The target is a bacterial KTSC domain-containing protein. The site lies mostly on its β-strands and adjoining loops, where aromatic and aliphatic side chains mix with charged ones.

Target sequence: MRRRPLESSSLRAAGYDGARRVLDVEFHTGRIYRYFAVPREVYTGLLAAASKGRYYNAHIRDNYDYDRLA

The starting binder, an antibody Fv: VH: EVQLVESGGGVVQPGRSLRLSCAASGFTFSSYMMHWVRQAPGKGLEWVAVIGRKSAFKYYADSVKGRFTISRDNSKSTLYLQMNNLRAEDTAVYYCARFFPHGRPPSEDDDNLRDYWGQGTLVTVSS VL: QSVLTQPPSVSAAPGQKVTISCSGSSSIMGNVFVSWYQQLPGTAPKLLIYDNNKRASGIPDRFSGSKSGTSATLGITGLQTGDEADYYCGTPDTNKPGYVFGGGTKLTVL

The predicted pose of the binder on its target:
Amino acid sequence: MRRRPLESSSLRAAGYDGARRVLDVEFHTGRIYRYFAVPREVYTGLLAAASKGRYYNAHIRDNYDYDRLA
Amino acid sequence: EVQLVESGGGVVQPGRSLRLSCAASGFTFSSYMMHWVRQAPGKGLEWVAVIGRKSAFKYYADSVKGRFTISRDNSKSTLYLQMNNLRAEDTAVYYCARFFPHGRPPSEDDDNLRDYWGQGTLVTVSS
Amino acid sequence: QSVLTQPPSVSAAPGQKVTISCSGSSSIMGNVFVSWYQQLPGTAPKLLIYDNNKRASGIPDRFSGSKSGTSATLGITGLQTGDEADYYCGTPDTNKPGYVFGGGTKLTVL
């Protein structure tokens, strides 16, 4: 999965696999989380959000199963 | 104490089906993603499948995709693996496991910092 | 063949030190945490090391881990006969959902 850079103080990049509905989120700390069963609308909402960090905390962080990649 | 106990293994002919169960106790089963891992006799570990906390997400190793189905019943704290069209290469000990770290974004974790595995159940596919 | 390469076996005398390597391509290991598992004869595996270098609960400090680039290492000092086991590295798959174990390393304590 290829990640795209984000303009955010907390998030470095995100990537989405639409076929598997998997969202990877990379933080400036170097942490990478993989979220499962994520609708595409949540990913496009993250990309469009004025504050990507607040969007992540509100719509992603506690709403999906995940794994820690890094 | 956390326990995972697999059952349902046995000897079956190729092409037949088997359903494995994993009974979980000592933790809130519905709060954790669960995995199946198998090990052929004398061989290494092979990851088989994962299921999300509410069954919204399932994923399989290519070697079993289309033949195996992972499922769970959170009301019974039980994980399942339905194995259809079994082949000789599916012969293995099958473990259910709760991997670590999993289940939530990082915060101070109240659980022990460890994984949990069952003792395994042997599936032998032979004519 | 596992995409994570480990030596098939290593051996050392009691009291000695041994290292076990785990390597893969940058697309597999470049940006993932590595875990290490011990499997004693006739038992299920158990987690030794997570997040490259952190010990799981109850694991003595003679077990250590490190990662540099696409190579990870499990170190065991003060070898005991009870350390004789198979050791596996494991990582999430970077390209798709799933998990990958190395091929395993048999440690013999002579």
């Amino acid at each position: 999965m290829r990640r795209r850079p984000l303009e955010s103080s907390s998030l470095r990049a995100a990537g989405y696999d639409g076929a598997r509905r998997v969202l990877d989120v990379e933080f400036h700390t170097g942490r990478i989380y993989r979220y499962f069963a994520v609708p595409r609308e949540v990913y496009t909402g993250l990309l469009a959000a004025a504050s990507k960090g607040r969007y992540y905390n509100a719509h992603i962080r506690d709403n999906y199963d995940y794994d820690r990649l890094a | 104490e956390v326990q995972l106990v697999e059952s349902g293994g046995g000897v079956v002919q190729p092409g037949r089906s088997l359903r494995l169960s994993c009974a979980a106790s000592g933790f809130t089963f519905s709060s954790y993603m669960m995995h199946w891992v198998r090990q052929a006799p004398g061989k290494g570990l092979e990851w088989v499948a994962v299921i999300g906390r509410k069954s919204a997400f399932k994923y399989y190793a290519d070697s079993v995709k289309g033949r195996f189905t992972i499922s769970r019943d959170n009301s019974k704290s039980t994980l399942y693996l339905q194995m259809n069209n079994l082949r000789a290469e599916d012969t293995a000990v099958y473990y259910c496991a709760r991997f670590f770290p999993h289940g939530r974004p990082p915060s101070e974790d109240d659980d022990n910092l460890r994984d949990y595995w069952g003792q395994g159940t042997l599936v032998t596919v032979s004519s | 063949q596992s995409v994570l390469t480990q030596p098939p076996s290593v051996s050392a005398a009691p009291g000695q030190k041994v290292t076990i390597s785990c390597s893969g391509s940058s697309s597999i290991m470049g940006n993932v945490f590595v875990s290490w598992y011990q499997q004693l004869p006739g038992t299920a595996p158990k987690l030794l090391i997570y997040d490259n270098n952190k010990r799981a609960s109850g694991i003595p400090d003679r077990f250590s881990g490190s990662k540099s680039g696409t190579s990870a290492t499990l170190g065991i000092t003060g070898l005991q006969t009870g350390d004789e086991a198979d050791y596996y590295c494991g990582t999430p798959d970077t390209n798709k959902p799933g998990y990958v174990f190395g091929g395993g390393t048999k440690l013999t304590v002579l």

Numbering is sequential along each chain. Binder residues are marked VH or VL, and unmarked residues belong to the target. All structures and effects here come from a structure prediction model, and real binding may differ.

At the outset, VH M33 and VH F57 lie against F36, while VH R53 forms a salt bridge with D65. VL F33 covers R68, L69 and A70, VL D51 pairs with R68, and the CDR-L3 backbone hydrogen-bonds to R34.

## Candidate 1

With VH G52T and VL T94S, computed binding goes up sharply. In CDR-H2, the glycine only grazed D65, whereas threonine rests against both D65 and F36, and VH F57 now reaches V22. In CDR-L3, serine keeps the backbone hydrogen bond to R34. Filling space beside F36 is a plausible explanation, though the mutations are not tested separately. This becomes the incumbent.

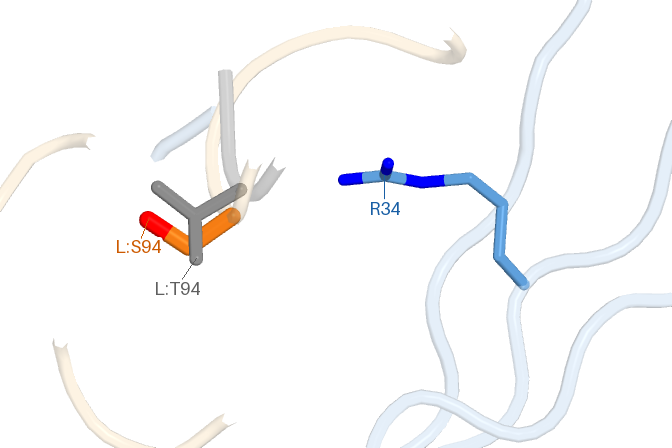
VL T94S near R34, with the old side chain in gray, the new one in orange and target residues in blue. Dashes in these pictures mark polar contacts in a single prediction; a bond that most other predictions lack is treated as absent in the text.

## Candidate 2

VL F33S/P92H sends predicted affinity steeply down. The model cannot place this binder reliably, so there are no new contacts to read. Both original residues touched L69, and exchanging them for serine and histidine may leave that leucine without a good nonpolar partner.

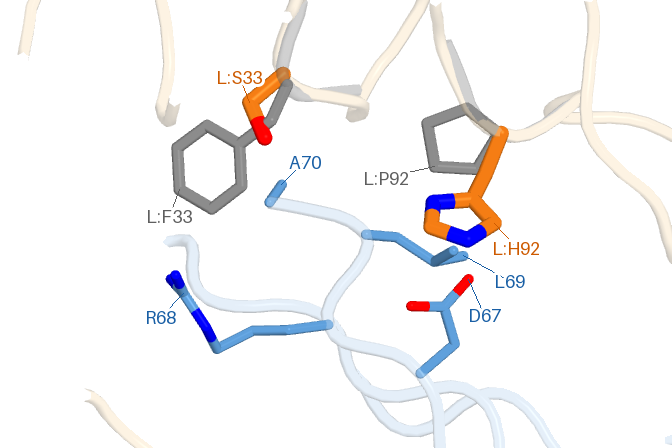
VL F33S/P92H laid onto the earlier pose, with D67, R68, L69 and A70.

## Candidate 3

Under VH F57S/G103H, computed binding falls a long way. The phenylalanine covered V22 and F36, but serine only brushes F36 and A37, and VH Y59 picks up contacts with the vacated patch. In CDR-H3, histidine leans on Y66 where glycine made a backbone hydrogen bond. The salt bridge from VL D51 to R68 also goes. Lost hydrophobic cover probably contributes.

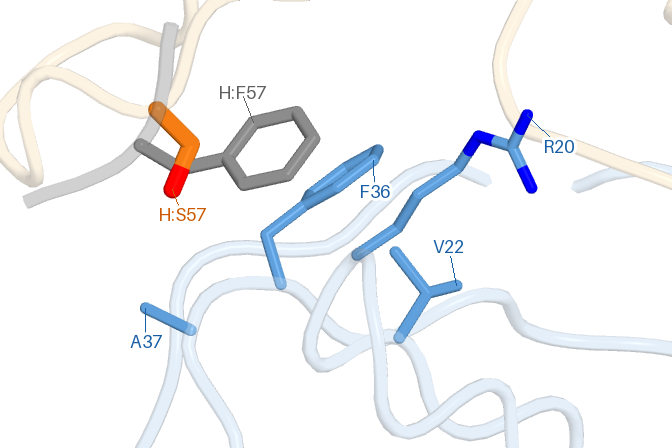
VH F57S with R20, V22, F36 and A37.

## Candidate 4

Next come VH T52R and VL D51N, and predicted affinity decreases greatly. No dependable binding mode emerges. Arginine may be too long for the threonine's place between F36 and D65, and asparagine in CDR-L2 lacks the charge that paired with R68. Either could be responsible.

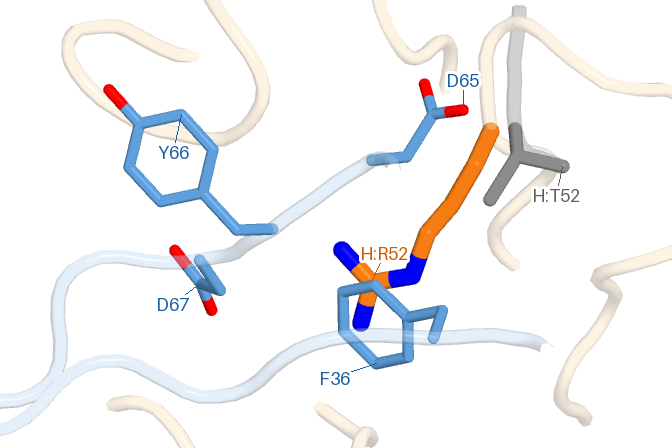
VH T52R superposed on the earlier pose, with F36, D65, Y66 and D67.

## Candidate 5

For VL N31F/N95I, computed binding goes far down. The phenylalanine in CDR-L1 skims R3, I32, L69 and A70 just as asparagine did, so its bulk adds no firm contact. Isoleucine in CDR-L3 bonds to the M1 backbone through its own main chain. The binder shifts and VL D51 loses its salt bridge to R68, which may matter more than the local changes.

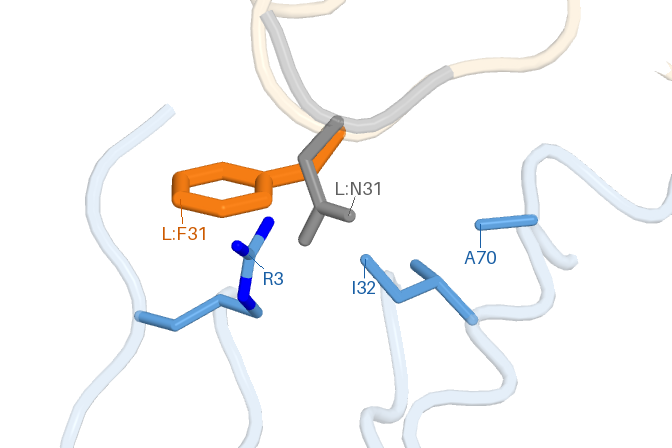
VL N31F beside R3, I32 and A70.

## Candidate 6

VL F33E/K96F brings a large decrease in predicted affinity. Glutamate gains a salt bridge to R68 and retains the backbone bond to L69 and the A70 contact, though it no longer covers L69. Phenylalanine in CDR-L3 adds contact with R20 and keeps the backbone bond to R34, while VH M33 loses touch with D65. These contacts do not readily explain so large a drop.

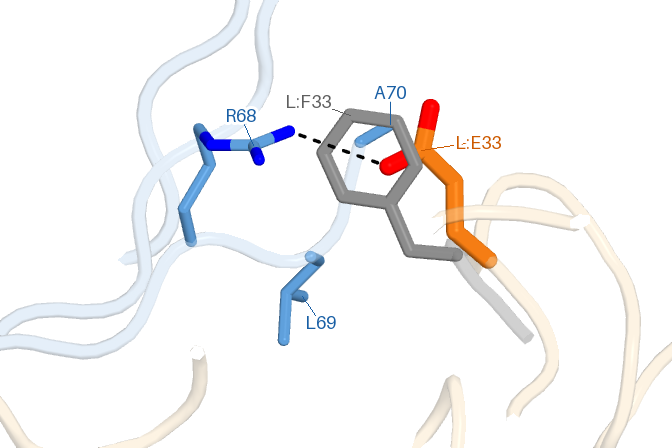
VL F33E with R68, L69 and A70.

## Candidate 7

With VL F33N/P92L, predicted affinity increases. Asparagine gives up the ring's packing against R68 and L69 but preserves the backbone bond to L69 and the A70 contact. Leucine touches D67 as well as L69, where proline reached only L69. VL V32 also settles against L69, and VL N31 against I32. Aliphatic cover of L69 seems to make up for the missing ring. Both mutations are carried forward.

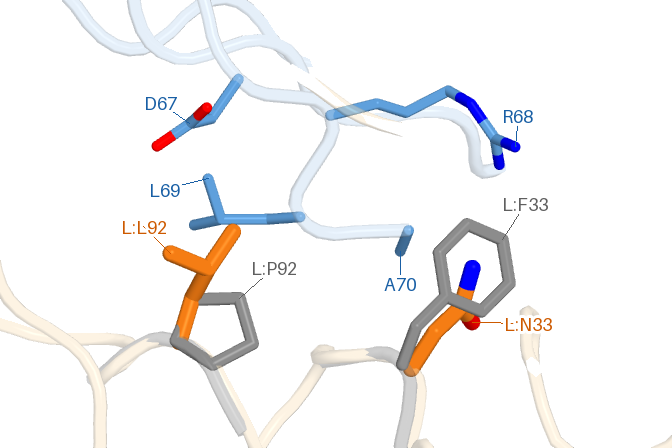
VL F33N/P92L with D67, R68, L69 and A70.

## Candidate 8

Computed binding drops heavily with VH T52S and VL L92I. Serine gains a hydrogen bond to D65 but loses F36, while isoleucine touches the same D67 and L69 as leucine. The threonine's methyl group may be worth more than the new bond, although isoleucine's different branching could also cost something.

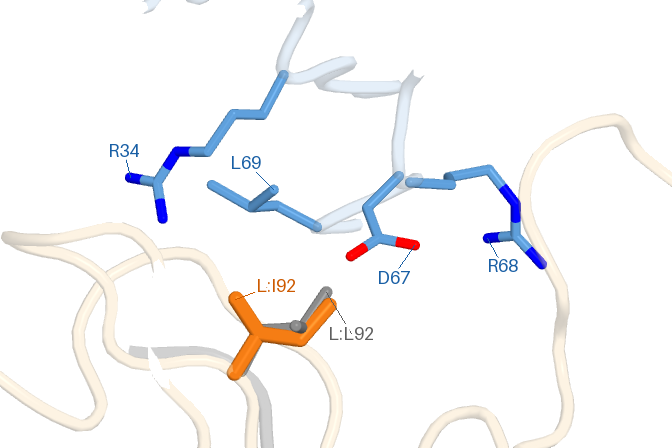
VL L92I among R34, D67, R68 and L69.

## Candidate 9

VH F57W and VL L92K make predicted affinity decrease sharply. The binder docks differently: tryptophan meets A37 instead of V22 and F36, and lysine leaves D67 and L69 to lie along Y66 and hydrogen-bond to its backbone. A larger ring and a charge beside L69 may each be hard to accommodate in the incumbent's pose.

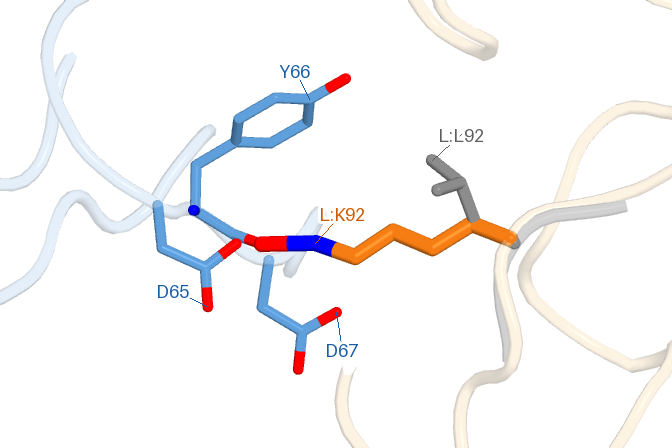
VL L92K with D65, Y66 and D67, the old binder laid onto the new pose.

## Candidate 10

On introducing VL N31L/L92W, computed binding goes down substantially. Again the binder takes another orientation. VL L31 trades the I32 contact for a backbone bond to R34, and VL W92 sits against F36 and D65, away from L69. Tryptophan is perhaps too bulky for the space leucine occupied.

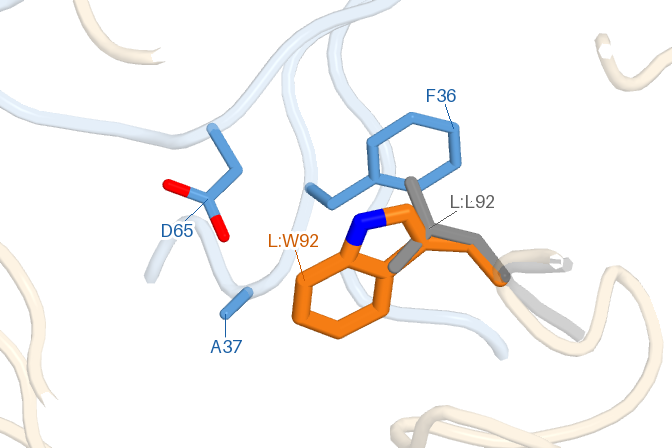
VL L92W with F36, A37 and D65, the old binder superposed on the new pose.

## Candidate 11

VL G30A/N33Y gives a much lower predicted affinity. Neither glycine nor alanine makes a lasting target contact. Tyrosine keeps the L69 backbone bond and the A70 contact, and adds packing against R68. The contacts leave the loss unexplained, though either substitution could disturb the shape of CDR-L1.

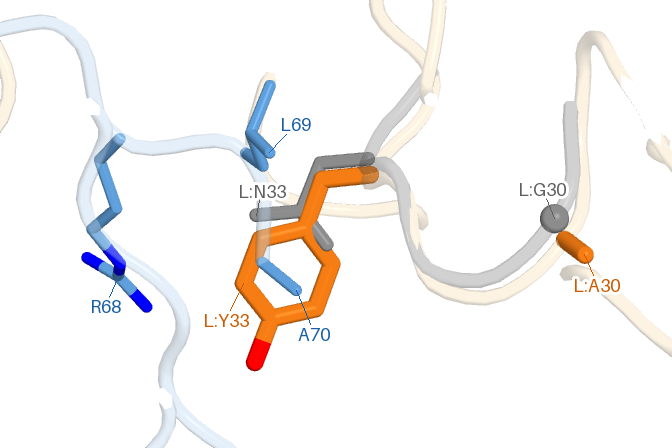
VL G30A/N33Y with R68, L69 and A70.

## Candidate 12

With VH F100P/G103P, computed binding goes up. Both positions are in CDR-H3. The first has no persistent target contact before or after, and the second moves from grazing Y66 and D67 to grazing Y33 and Y66. The gains appear elsewhere: VH H102 lies against R68 and bonds to Y66 through its backbone, and VH Y59 hydrogen-bonds to R20. Prolines restrict the backbone, so they may hold the loop in a useful shape. This is the new incumbent.

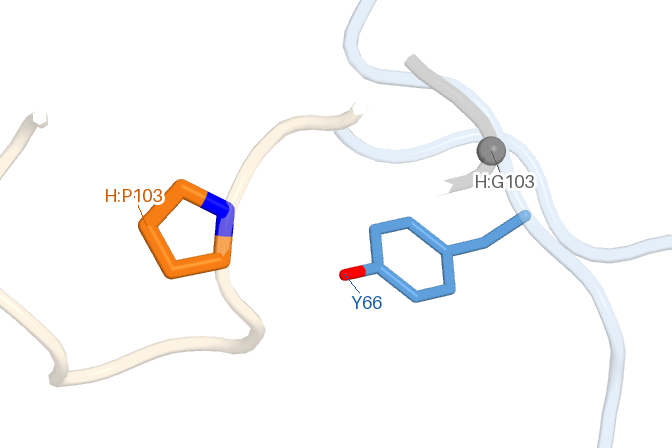
VH G103P near Y66, the old binder laid onto the new pose.

## Candidate 13

VH S107V and VL V32I leave predicted affinity essentially unchanged. Isoleucine touches L69 as valine did. In CDR-H3, the serine's backbone bond to R31 gives way to glancing contacts with Y33 and R68. VH H102 and VH D110 gain polar interactions with R68, but VH R104 loses its hold on R61 and Y64, and VL K54 nears the like-charged R31. Gains and losses appear to cancel, and the incumbent stays.

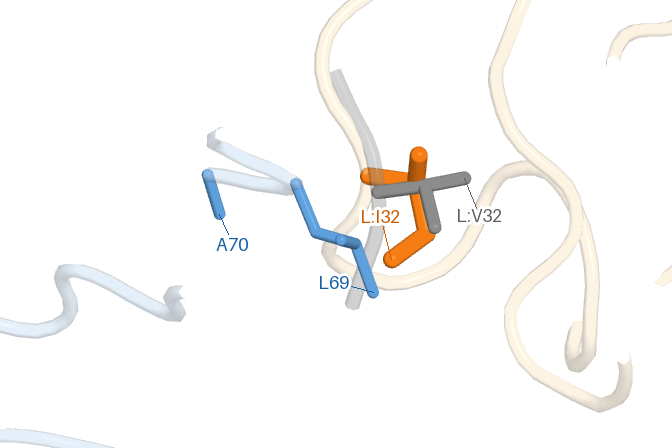
VL V32I beside L69 and A70.

## Candidate 14

The pairing of VH T52S with VL S94Y takes computed binding a long way down. Tyrosine spreads over R20, V22, R34 and F36, but the backbone bond to R34 is gone and the pose moves. VH S52 leaves F36 and D65 and only skims N63. VH M33 loses F36, and VH R53 loses its backbone bond and packing with D65. The tyrosine may be displacing VH from its patch, although the serine also featured in an earlier decline.

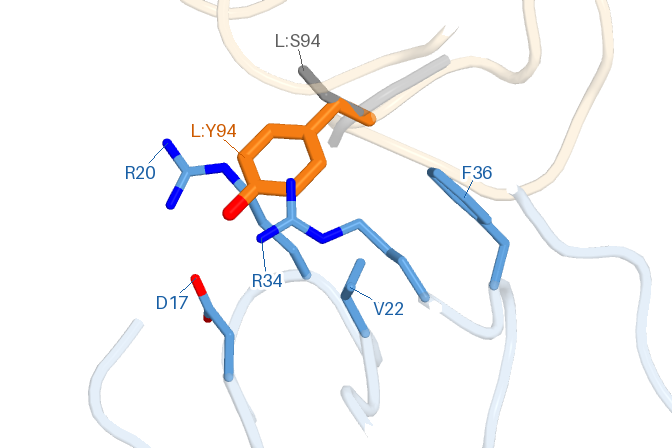
VL S94Y with D17, R20, V22, R34 and F36, the old binder overlaid on the new pose.

## Candidate 15

With VH D109T and VL P97R, predicted affinity decreases steeply. The model finds no trustworthy arrangement for the complex. The CDR-H3 aspartate formed salt bridges with R31 and R68, which threonine cannot do, and the CDR-L3 proline rested against R20, where arginine would bring a like charge. Both changes plausibly work against these basic residues.

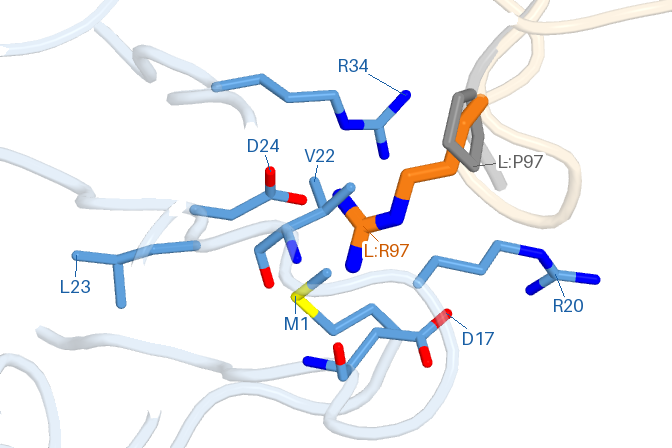
VL P97R laid onto the earlier pose, with M1, D17, R20, V22, D24 and R34.

## The resulting design

The best design is candidate 12, carrying VH G52T/F100P/G103P and VL F33N/P92L/T94S. Its predicted affinity is far above that of the starting Fv, and its interface is modelled with confidence.

Final sequences: VH: EVQLVESGGGVVQPGRSLRLSCAASGFTFSSYMMHWVRQAPGKGLEWVAVITRKSAFKYYADSVKGRFTISRDNSKSTLYLQMNNLRAEDTAVYYCARFPPHPRPPSEDDDNLRDYWGQGTLVTVSS VL: QSVLTQPPSVSAAPGQKVTISCSGSSSIMGNVNVSWYQQLPGTAPKLLIYDNNKRASGIPDRFSGSKSGTSATLGITGLQTGDEADYYCGTLDSNKPGYVFGGGTKLTVL

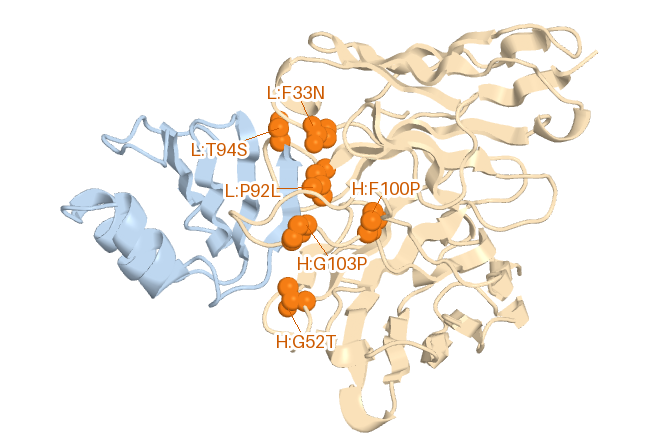
The final complex, with the target in pale blue, the binder in pale orange and side chains that differ from the start as orange spheres.

## What this target wants

Because mutations come in pairs, preferences at single positions remain inferences. The predictions favor closely fitted cover of two hydrophobic patches. Around F36 and V22, that means VH M33, a threonine at VH 52 and a phenylalanine at VH 57. Around L69, it means leucine at VL 92, valine or isoleucine at VL 32, and a compact asparagine at VL 33 whose backbone bonds to the target strand.

Charges complement the surrounding surface: VH R53 meets D65, VH R104 meets D62, VH D109 bridges R31 and R68, and VL D51 also engages R68. The predictions also favor prolines at VH 100 and VH 103, and a small residue at VL 94 that leaves the CDR-L3 backbone bonded to R34.

They argue against removing those acidic side chains, placing arginine beside R20, changing the size of VH T52 or VH F57, and putting large aromatics at VL 31, VL 92 or VL 94. An extra salt bridge or a broader contact is no guarantee of higher computed affinity, especially when the rest of the binder moves to accommodate it.